Scientist: The target is an antioxidant protein of the AhpC/TSA family.

Target sequence: MILHRFTPPSLRPLLPALLLGLSLSLTSPAMASAPDGEQPAQAASTGATPLDQLAQKKFPAPDGSALDVATLKGKPVVINFWATWCPPCIREMPDLAALAREMGDQAAFLGIAADTDGNVKKFTAKNPGIDFPLVLAGYNALNLSRQWGNERGGLPFTVVLDAKGQIQWRHSGTVDVEALRSMLKSGELR

Starting binder: MDLDKLSKKELIKFMYYIFPGLDEDEAEEFLEKMPDDDNPIKDALKFFYENTPKEEIEKILNQ

Predicted structure:
């Protein structure tokens, strides 16, 4: 008669926790394949897209109106950081304007001027062929360009946003317009 | 480090760093306009000089 003696089953911390620790090292796979443009859109991890960040700056158009850059959603956007005091910027702008006209409503173009209101107005009056939208950012344009991967802060600097407002391509210096045309026509930015 | 202390040759090296694709004729035109007090080019160069890491400036100037 009698009696319960429970032997405590001494544990089996069957945690081969070592295997689980190995799995956690893979939670951030390196993006091994570089996309054609450049860096993957790391800004997306912050919850604000590059286009949203631009919209929050509220840079005015030269006529003093507020440009609602949120209307740029739903199509590729070519964003060119430039200034009237930047000779290579000025040299490339006619070709960018011609491409903007060619693309029509299939892509938007926006020039962000690291310049004064007076300088940009004087430029546009002398250069009616540069007819894609411009906004006045002053030197705050350069800070935004750095946030978007322009590490040197130099000009010109061009990014291409996809239809969701994410950066898919970055270029420091003058743009190869043929390469940009091919990218915009590929359909991969939608 | 003071932008006004850079030699003409040093200024040119710094401008090639800031303006990828700048050619020699464009650089010379910039230097001609540098003395003007209301010169946005001078203000832009000062901004870049102050915001570029000093180690990087030294590399640029010693090329």
């Amino acid at each position: 008669m009698i009696l319960h003696r429970f032997t405590p089953p001494s544990l089996r911390p069957l945690l081969p926790a070592l295997l689980l620790g190995l799995s956690l090292s893979l939670t951030s796979p390196a993006m091994a394949s570089a996309p054609d443009g450049e860096q993957p859109a790391q800004a997306a991890s912050t919850g604000a897209t590059p286009l949203d960040q631009l919209a929050q700056k509220k840079f005015p158009a030269p006529d003093g109106s507020a440009l609602d850059v949120a209307t740029l959603k739903g199509k590729p956007v070519v964003i060119n950081f430039w200034a009237t005091w930047c000779p290579p910027c000025i040299r490339e702008m006619p070709d960018l304007a011609a491409l903007a006209r060619e693309m029509g409503d299939q892509a938007a173009f926006l020039g962000i001027a690291a310049d004064t209101d007076g300088n940009v107005k004087k430029f546009t009056a002398k250069n009616p062929g540069i007819d894609f939208p411009l906004v006045l950012a002053g030197y705050n344009a350069l800070n935004l360009s750095r946030q978007w991967g322009n590490e040197r802060g130099g000009l010109p600097f061009t990014v291409v946003l996809d239809a969701k407002g994410q950066i898919q391509w970055r270029h420091s210096g003058t743009v190869d317009v043929e390469a940009l045309r091919s990218m915009l026509k590929s359909g991969e930015l939608r | 480090m003071d932008l006004d202390k850079l030699s003409k040759k040093e200024l040119i090296k710094f401008m090639y760093y800031i303006f990828p694709g700048l050619d020699e004729d464009e650089a010379e035109e910039f230097l001609e306009k540098m003395p003007d007090d209301d010169n946005p080019i001078k203000d832009a160069l000062k901004f870049f000089y102050e915001n570029t890491p000093k180690e990087e400036i030294e590399k640029i100037l010693n090329q």

All structures and binding outcomes here are computed, not measured.

Is binding better after the binder replacement D23T, or not?

Colleague: Better, by prediction, so it becomes the incumbent. The starting binder has no reliable placement on the target, whereas this one settles with loop residue T23 grazing target R91. Such a faint contact hardly explains the gain.

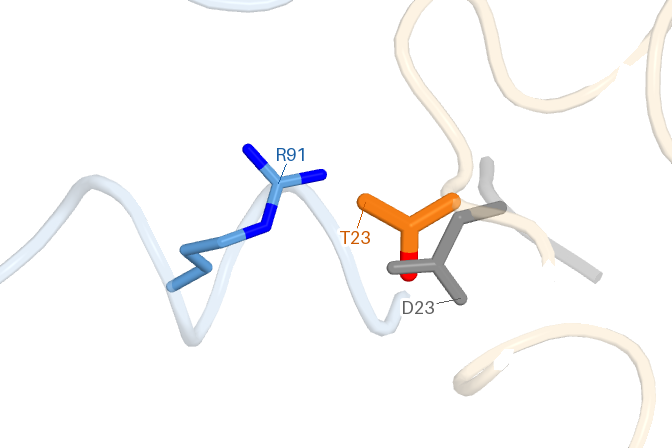
Binder replacement D23T beside target R91, with the old side chain gray, the new one orange and target residues blue. The close-ups each come from a single predicted structure, whose polar contacts are dashed; the description keeps to bonds found in a majority of the models.

Scientist: Does P20L with E26D improve the fit to the target?

Colleague: No, predicted binding worsens, and both are dropped. In the incumbent, loop residue P20 rests against target S172 and G173, while E26 in helix 2 meets target P87 and forms a salt bridge with R91. The variant cannot be placed with confidence, and this step doesn't separate the two replacements.

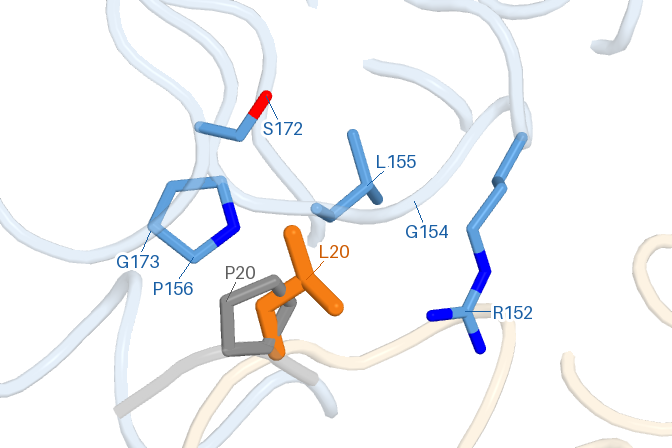
Binder replacement P20L with target R152, G154, L155, P156, S172 and G173.

Scientist: Might a variant with P20N and K59E bind more poorly?

Colleague: Yes, poorer binding is expected, so the incumbent stays. Again no dependable arrangement emerges. Binder K59 in helix 4 has no lasting target contact to lose, which makes removing the proline the likelier cause, though the charge reversal could also matter.

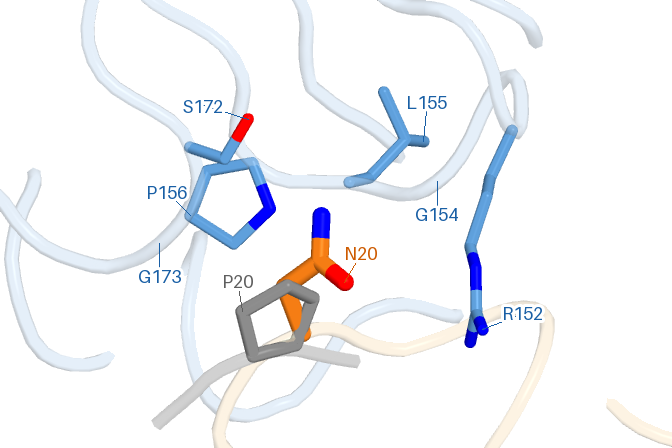
Binder replacement P20N with target R152, G154, L155, P156, S172 and G173.

Scientist: Would you rate F30Q as positive, negative or null for affinity?

Colleague: Positive, the prediction says, and it is kept. In binder helix 2, F30 only brushes target W85 and P87, whereas Q30 sits against P87. Binder P20 also gains contact with target R152. A slim, flexible polar side chain may suit this spot better than an aromatic ring.

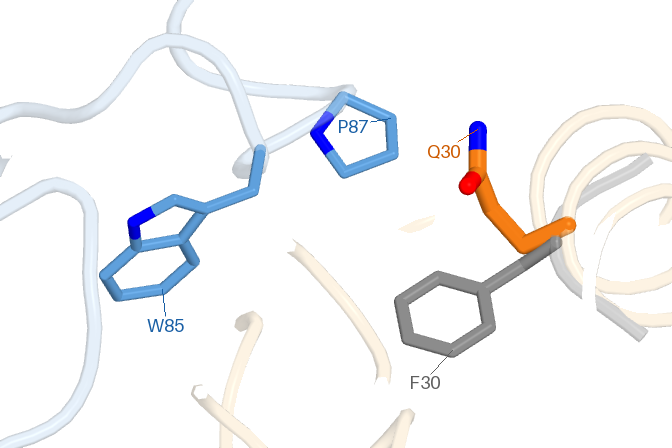
Binder replacement F30Q with target W85 and P87.

Scientist: Is binding better after P40K and N51Q together?

Colleague: Better, yes, as modelled, and both are carried forward. They lie in binder helix 3, where P40 leans on target W85 and the longer K40 reaches target N119 instead. Neither asparagine nor glutamine at 51 holds a target contact. That points toward position 40 without isolating it.

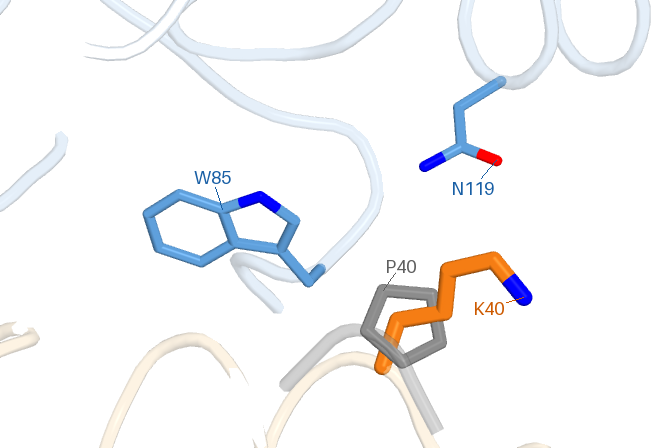
Binder replacement P40K with target W85 and N119.

Scientist: Do I18A, K40T and A44G improve complementarity at the interface?

Colleague: Yes, computed binding improves, and all three join the incumbent. In binder helix 1, A18 keeps the backbone-to-backbone hydrogen bond that I18 makes with target L155. In helix 3, T40 stays against target N119 and adds a hydrogen bond to it, as suits a hydroxyl beside an amide. A44 rests on target W85, while G44 only skims W85 and Y139. Binder F48 trades target W85 for R152. No single replacement can take the credit.

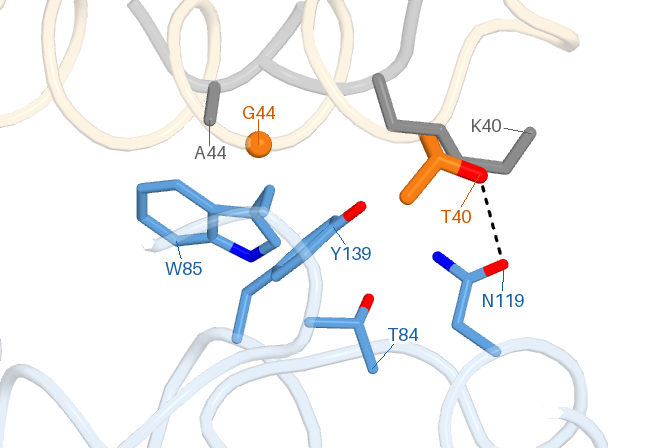
Binder replacements K40T and A44G with target T84, W85, N119 and Y139.

Scientist: Might P20L alone be expected to weaken binding?

Colleague: Yes, much poorer binding is expected, so proline stays. Binder P20 lies against target G173; L20 instead meets G154, L155 and S172, with a backbone hydrogen bond to L155. But the backbones of binder Y17 and G21 lose their hydrogen bonds to target R152 and R91, respectively, and binder L22 leaves target P87. Proline's rigid ring probably shapes the loop for its neighbours.

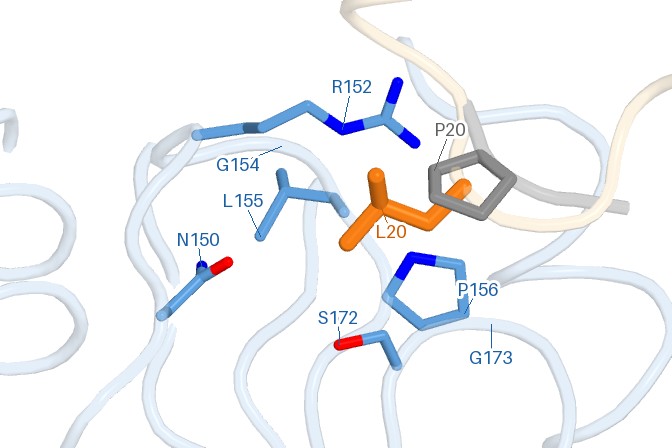
Binder replacement P20L with target residues including R152, G154, L155, S172 and G173.

Scientist: Rate Y17Q as positive, negative or null for affinity.

Colleague: Strongly negative, by prediction, and it is dropped. Y17 in binder helix 1 lies against target R152 and hydrogen-bonds to it through the backbone, while Q17 holds no steady contact. Binder G21 also loses target R91, and binder L22 and E26 come off target P87. An aromatic ring plausibly offers arginine a broad surface that glutamine cannot.

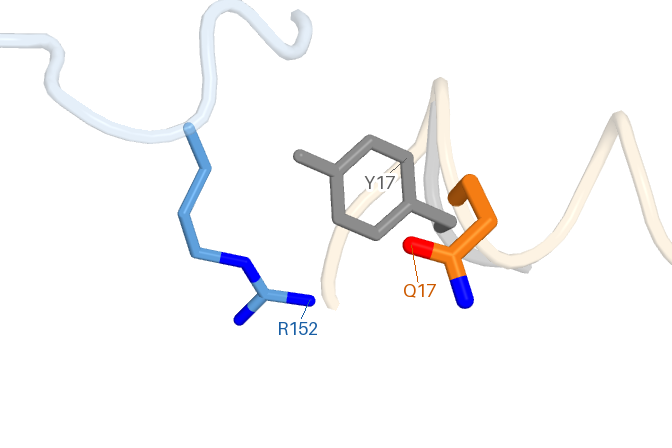
Binder replacement Y17Q with target R152.

Scientist: Is binding better after E26Y, or not?

Colleague: Not better. It's predicted to be far worse, so E26 remains. Tyrosine in binder helix 2 still touches target R91, but gives up glutamate's salt bridge and its contact with target P87. Binder G21 loses its hydrogen bond to R91 too. This arginine seems to need a well-placed negative charge more than a bulky neighbour.

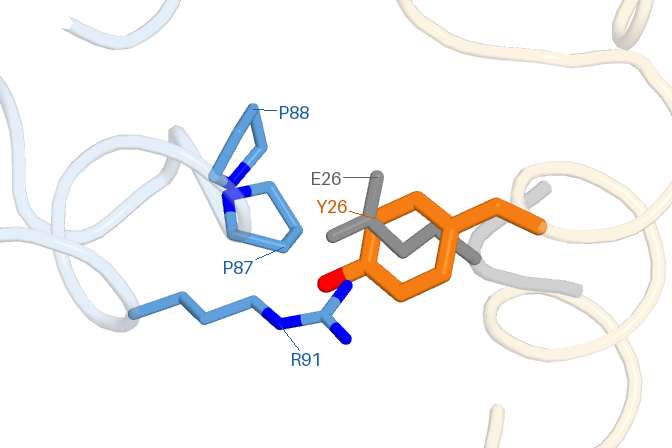
Binder replacement E26Y with target P87, P88 and R91, the old binder overlaid on the new pose.

Scientist: Does F19I improve complementarity with the target?

Colleague: No, modelled binding worsens sharply, and the incumbent stands. F19 in the binder loop covers target W85, C86, P87 and P88. Isoleucine misses P87 while keeping the rest, and binder P20 picks up target L155. Hydrophobicity alone appears insufficient; the flat ring probably spans this patch better than a branched chain.

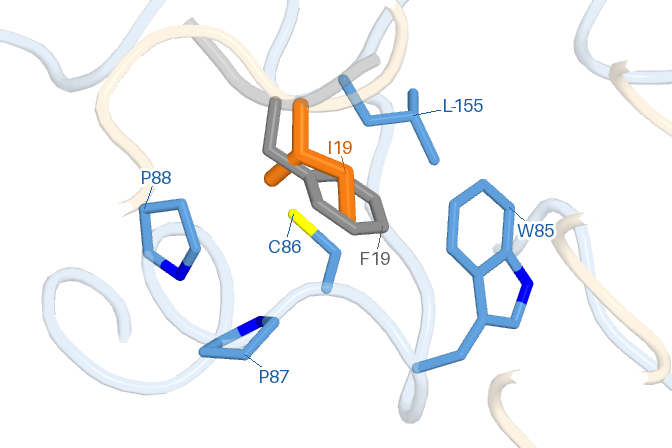
Binder replacement F19I with target W85, C86, P87, P88 and L155.

Scientist: Might the L45K variant bind more poorly?

Colleague: Yes, far poorer binding is expected, so L45 is retained. In binder helix 3, leucine just grazes target W85, and lysine has no stable partner. Other contacts rearrange: binder T40 and F47 gain target W85, and binder E50 hydrogen-bonds to target Y139, while T40 and F48 lose their packing against target N119 and R152, respectively. Leucine may help seat the helix in a way a charged residue cannot.

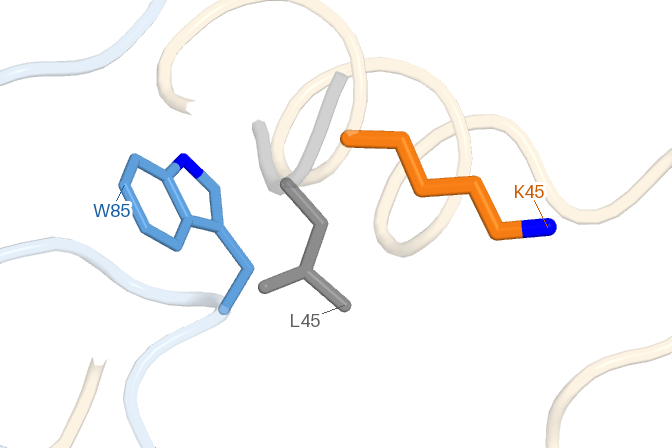
Binder replacement L45K with target W85.

Scientist: How would you rate Y17F, P20D and L45G together for affinity?

Colleague: Strongly negative in the prediction, and none is kept. The incumbent's Y17, P20 and L45 touch target R152, G173 and, lightly, W85, respectively. The variant has no trustworthy placement, so there are no new contacts to show which replacement does the damage.

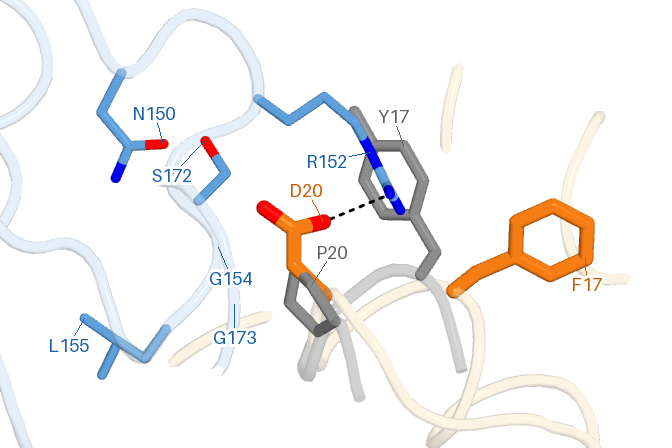
Binder replacements P20D and Y17F with target N150, R152, G154, L155, S172 and G173.

Scientist: Is binding better after F19L?

Colleague: No, it's computed to be worse, so F19 stays in the binder loop. Like isoleucine, leucine keeps target W85, C86 and P88 but loses P87, again suggesting that the ring's reach matters. The contacts don't explain why leucine costs less than isoleucine.

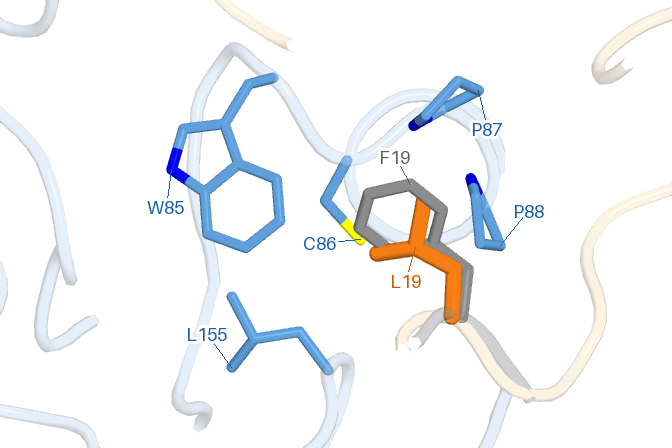
Binder replacement F19L with target W85, C86, P87, P88 and L155.

Scientist: Does F47L improve the fit at the interface?

Colleague: No, predicted binding worsens, and it is set aside. F47 in binder helix 3 bridges target Y139 and L142, whereas the smaller leucine reaches only Y139. A new hydrogen bond from binder Q51 to target R146 apparently doesn't repay the lost hydrophobic coverage.

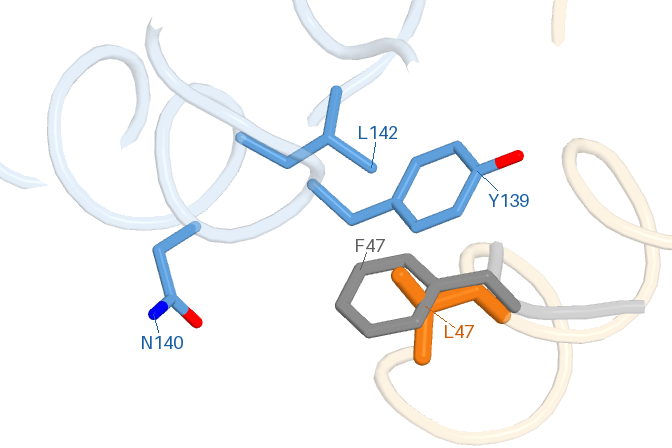
Binder replacement F47L with target Y139, N140 and L142.

Scientist: Might Y17Q combined with E26D bind more poorly?

Colleague: Yes, much poorer binding is expected, leaving the incumbent in place. Binder Q17 exchanges tyrosine's packing for hydrogen bonds to target R152, including its backbone. Binder D26 keeps the salt bridge with target R91 but no longer meets P87. The binder shifts, with G21 losing target R91 and L22 losing target P87. Keeping the polar partners seems insufficient when the surrounding fit changes.

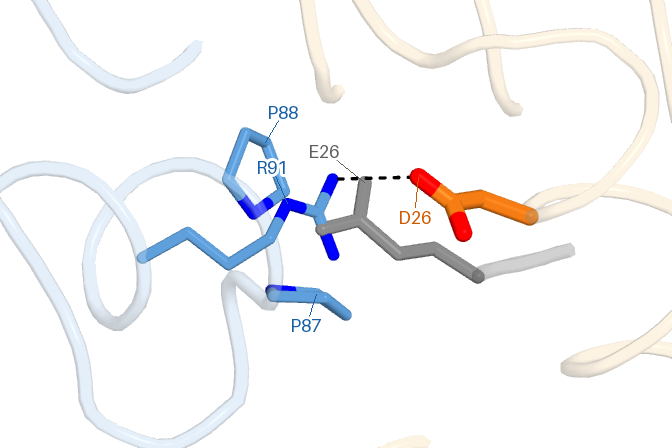
Binder replacement E26D with target P87, P88 and R91.

Scientist: Rate the step combining A18V, L45V and F48M: positive, negative or null?

Colleague: Negative for predicted affinity, so all are dropped. Binder V18 preserves the backbone bond to target L155, while V45 loses the light touch on target W85. In helix 3, binder F48 nestles against target L142, R152, G153 and G154; methionine meets only W85 and G154. Losing the ring is a plausible cause, but it isn't isolated.

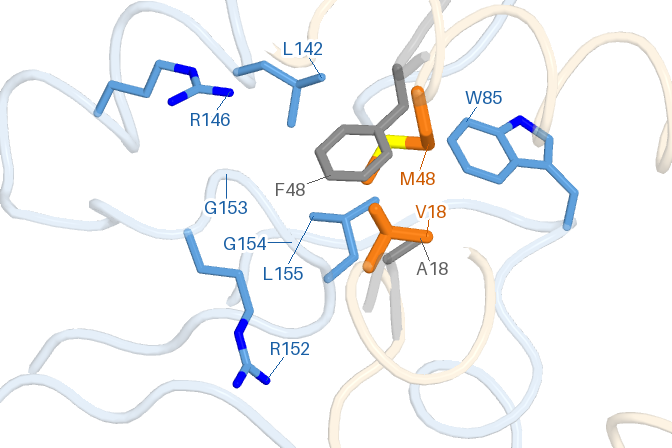
Binder replacements F48M and A18V with target residues including W85, L142, R152, G154 and L155.

Scientist: Is binding better after F19A with E26D, or not?

Colleague: Not better. It's modelled as far worse, and neither is kept. No reliable bound arrangement remains. Alanine removes the binder ring covering target W85 through P88, and aspartate shortens the side chain reaching target P87 and R91. Either could contribute.

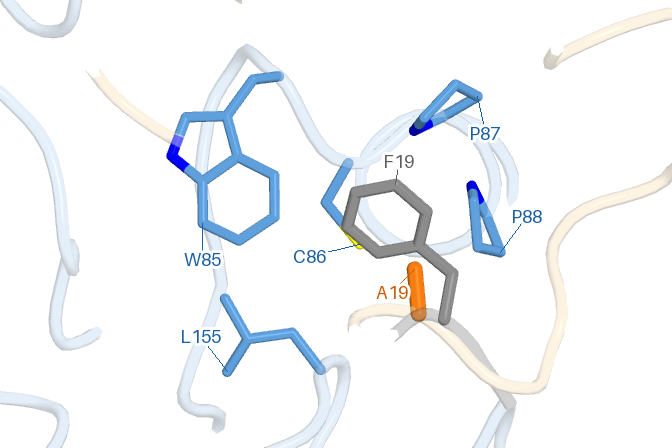
Binder replacement F19A with target W85, C86, P87, P88 and L155.

Scientist: Do P20K, T40F and G44Y improve complementarity?

Colleague: No, predicted binding worsens greatly, and the incumbent holds. Binder K20 keeps target G173, adding S172 and a backbone bond to L155. Binder F40 abandons target N119 for W85, D115, T116 and Y139. Where glycine made only glancing contact, binder Y44 presses on target W85 and L155 and hydrogen-bonds to the G153 backbone. Yet binder F19 loses target P87. The added bulk or the missing proline may disturb the existing fit.

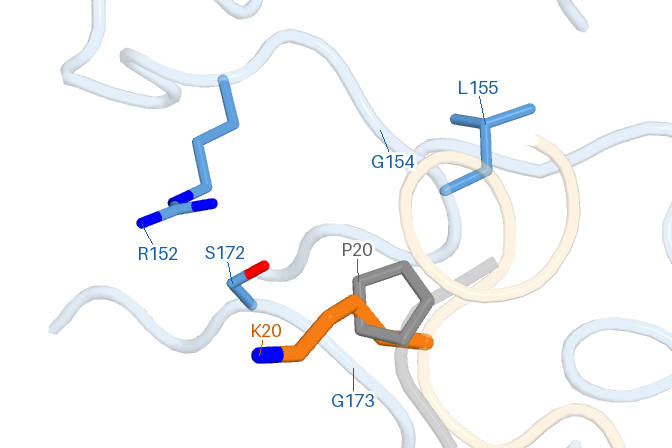
Binder replacement P20K with target R152, G154, L155, S172 and G173.

Scientist: Which design is best overall?

Colleague: The incumbent carrying I18A, D23T, F30Q, P40T (by way of lysine), A44G and N51Q. It is predicted to bind far better than the start, with a confidently modelled interface.

Final binder: MDLDKLSKKELIKFMYYAFPGLTEDEAEEQLEKMPDDDNTIKDGLKFFYEQTPKEEIEKILNQ

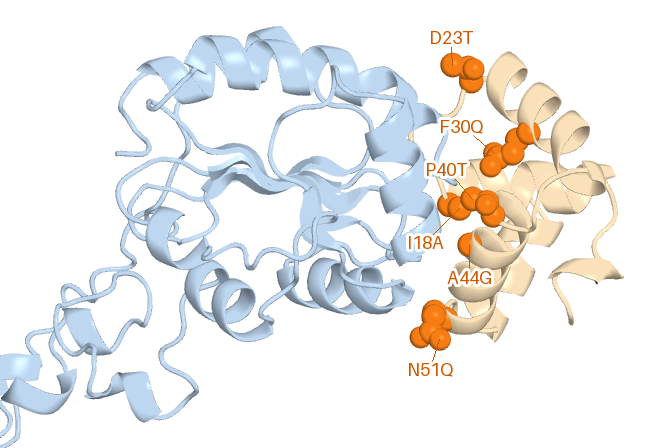
The whole final complex, with the target pale blue, the binder pale orange and side chains that differ from the start as orange spheres.

Scientist: What does this target want from a binder?

Colleague: Around the end of binder helix 1 and the following loop, the predictions favor tyrosine at 17 against target R152, phenylalanine at 19 across target W85 through P88, and proline at 20 beside target G173. The backbones of binder A18 and G21 hydrogen-bond to target L155 and R91, respectively, while binder L22 covers target P87.

In helix 2, they favor glutamate at 26, reaching both target R91 and P87, and glutamine at 30, which meets P87 and hydrogen-bonds to the target W85 backbone. In helix 3, the favored design has threonine at 40 bonding to target N119, leucine at 45, and phenylalanines at 47 and 48 covering target Y139, L142 and R152 through G154. Support for 40 and 48 comes only from combined replacements.

The predictions argue against exchanging those rings for smaller or polar side chains, replacing the loop proline, neutralizing or shortening E26, or putting lysine at 45. They also discourage gaining new contacts at the expense of the loop's hold on target P87, R91 and R152.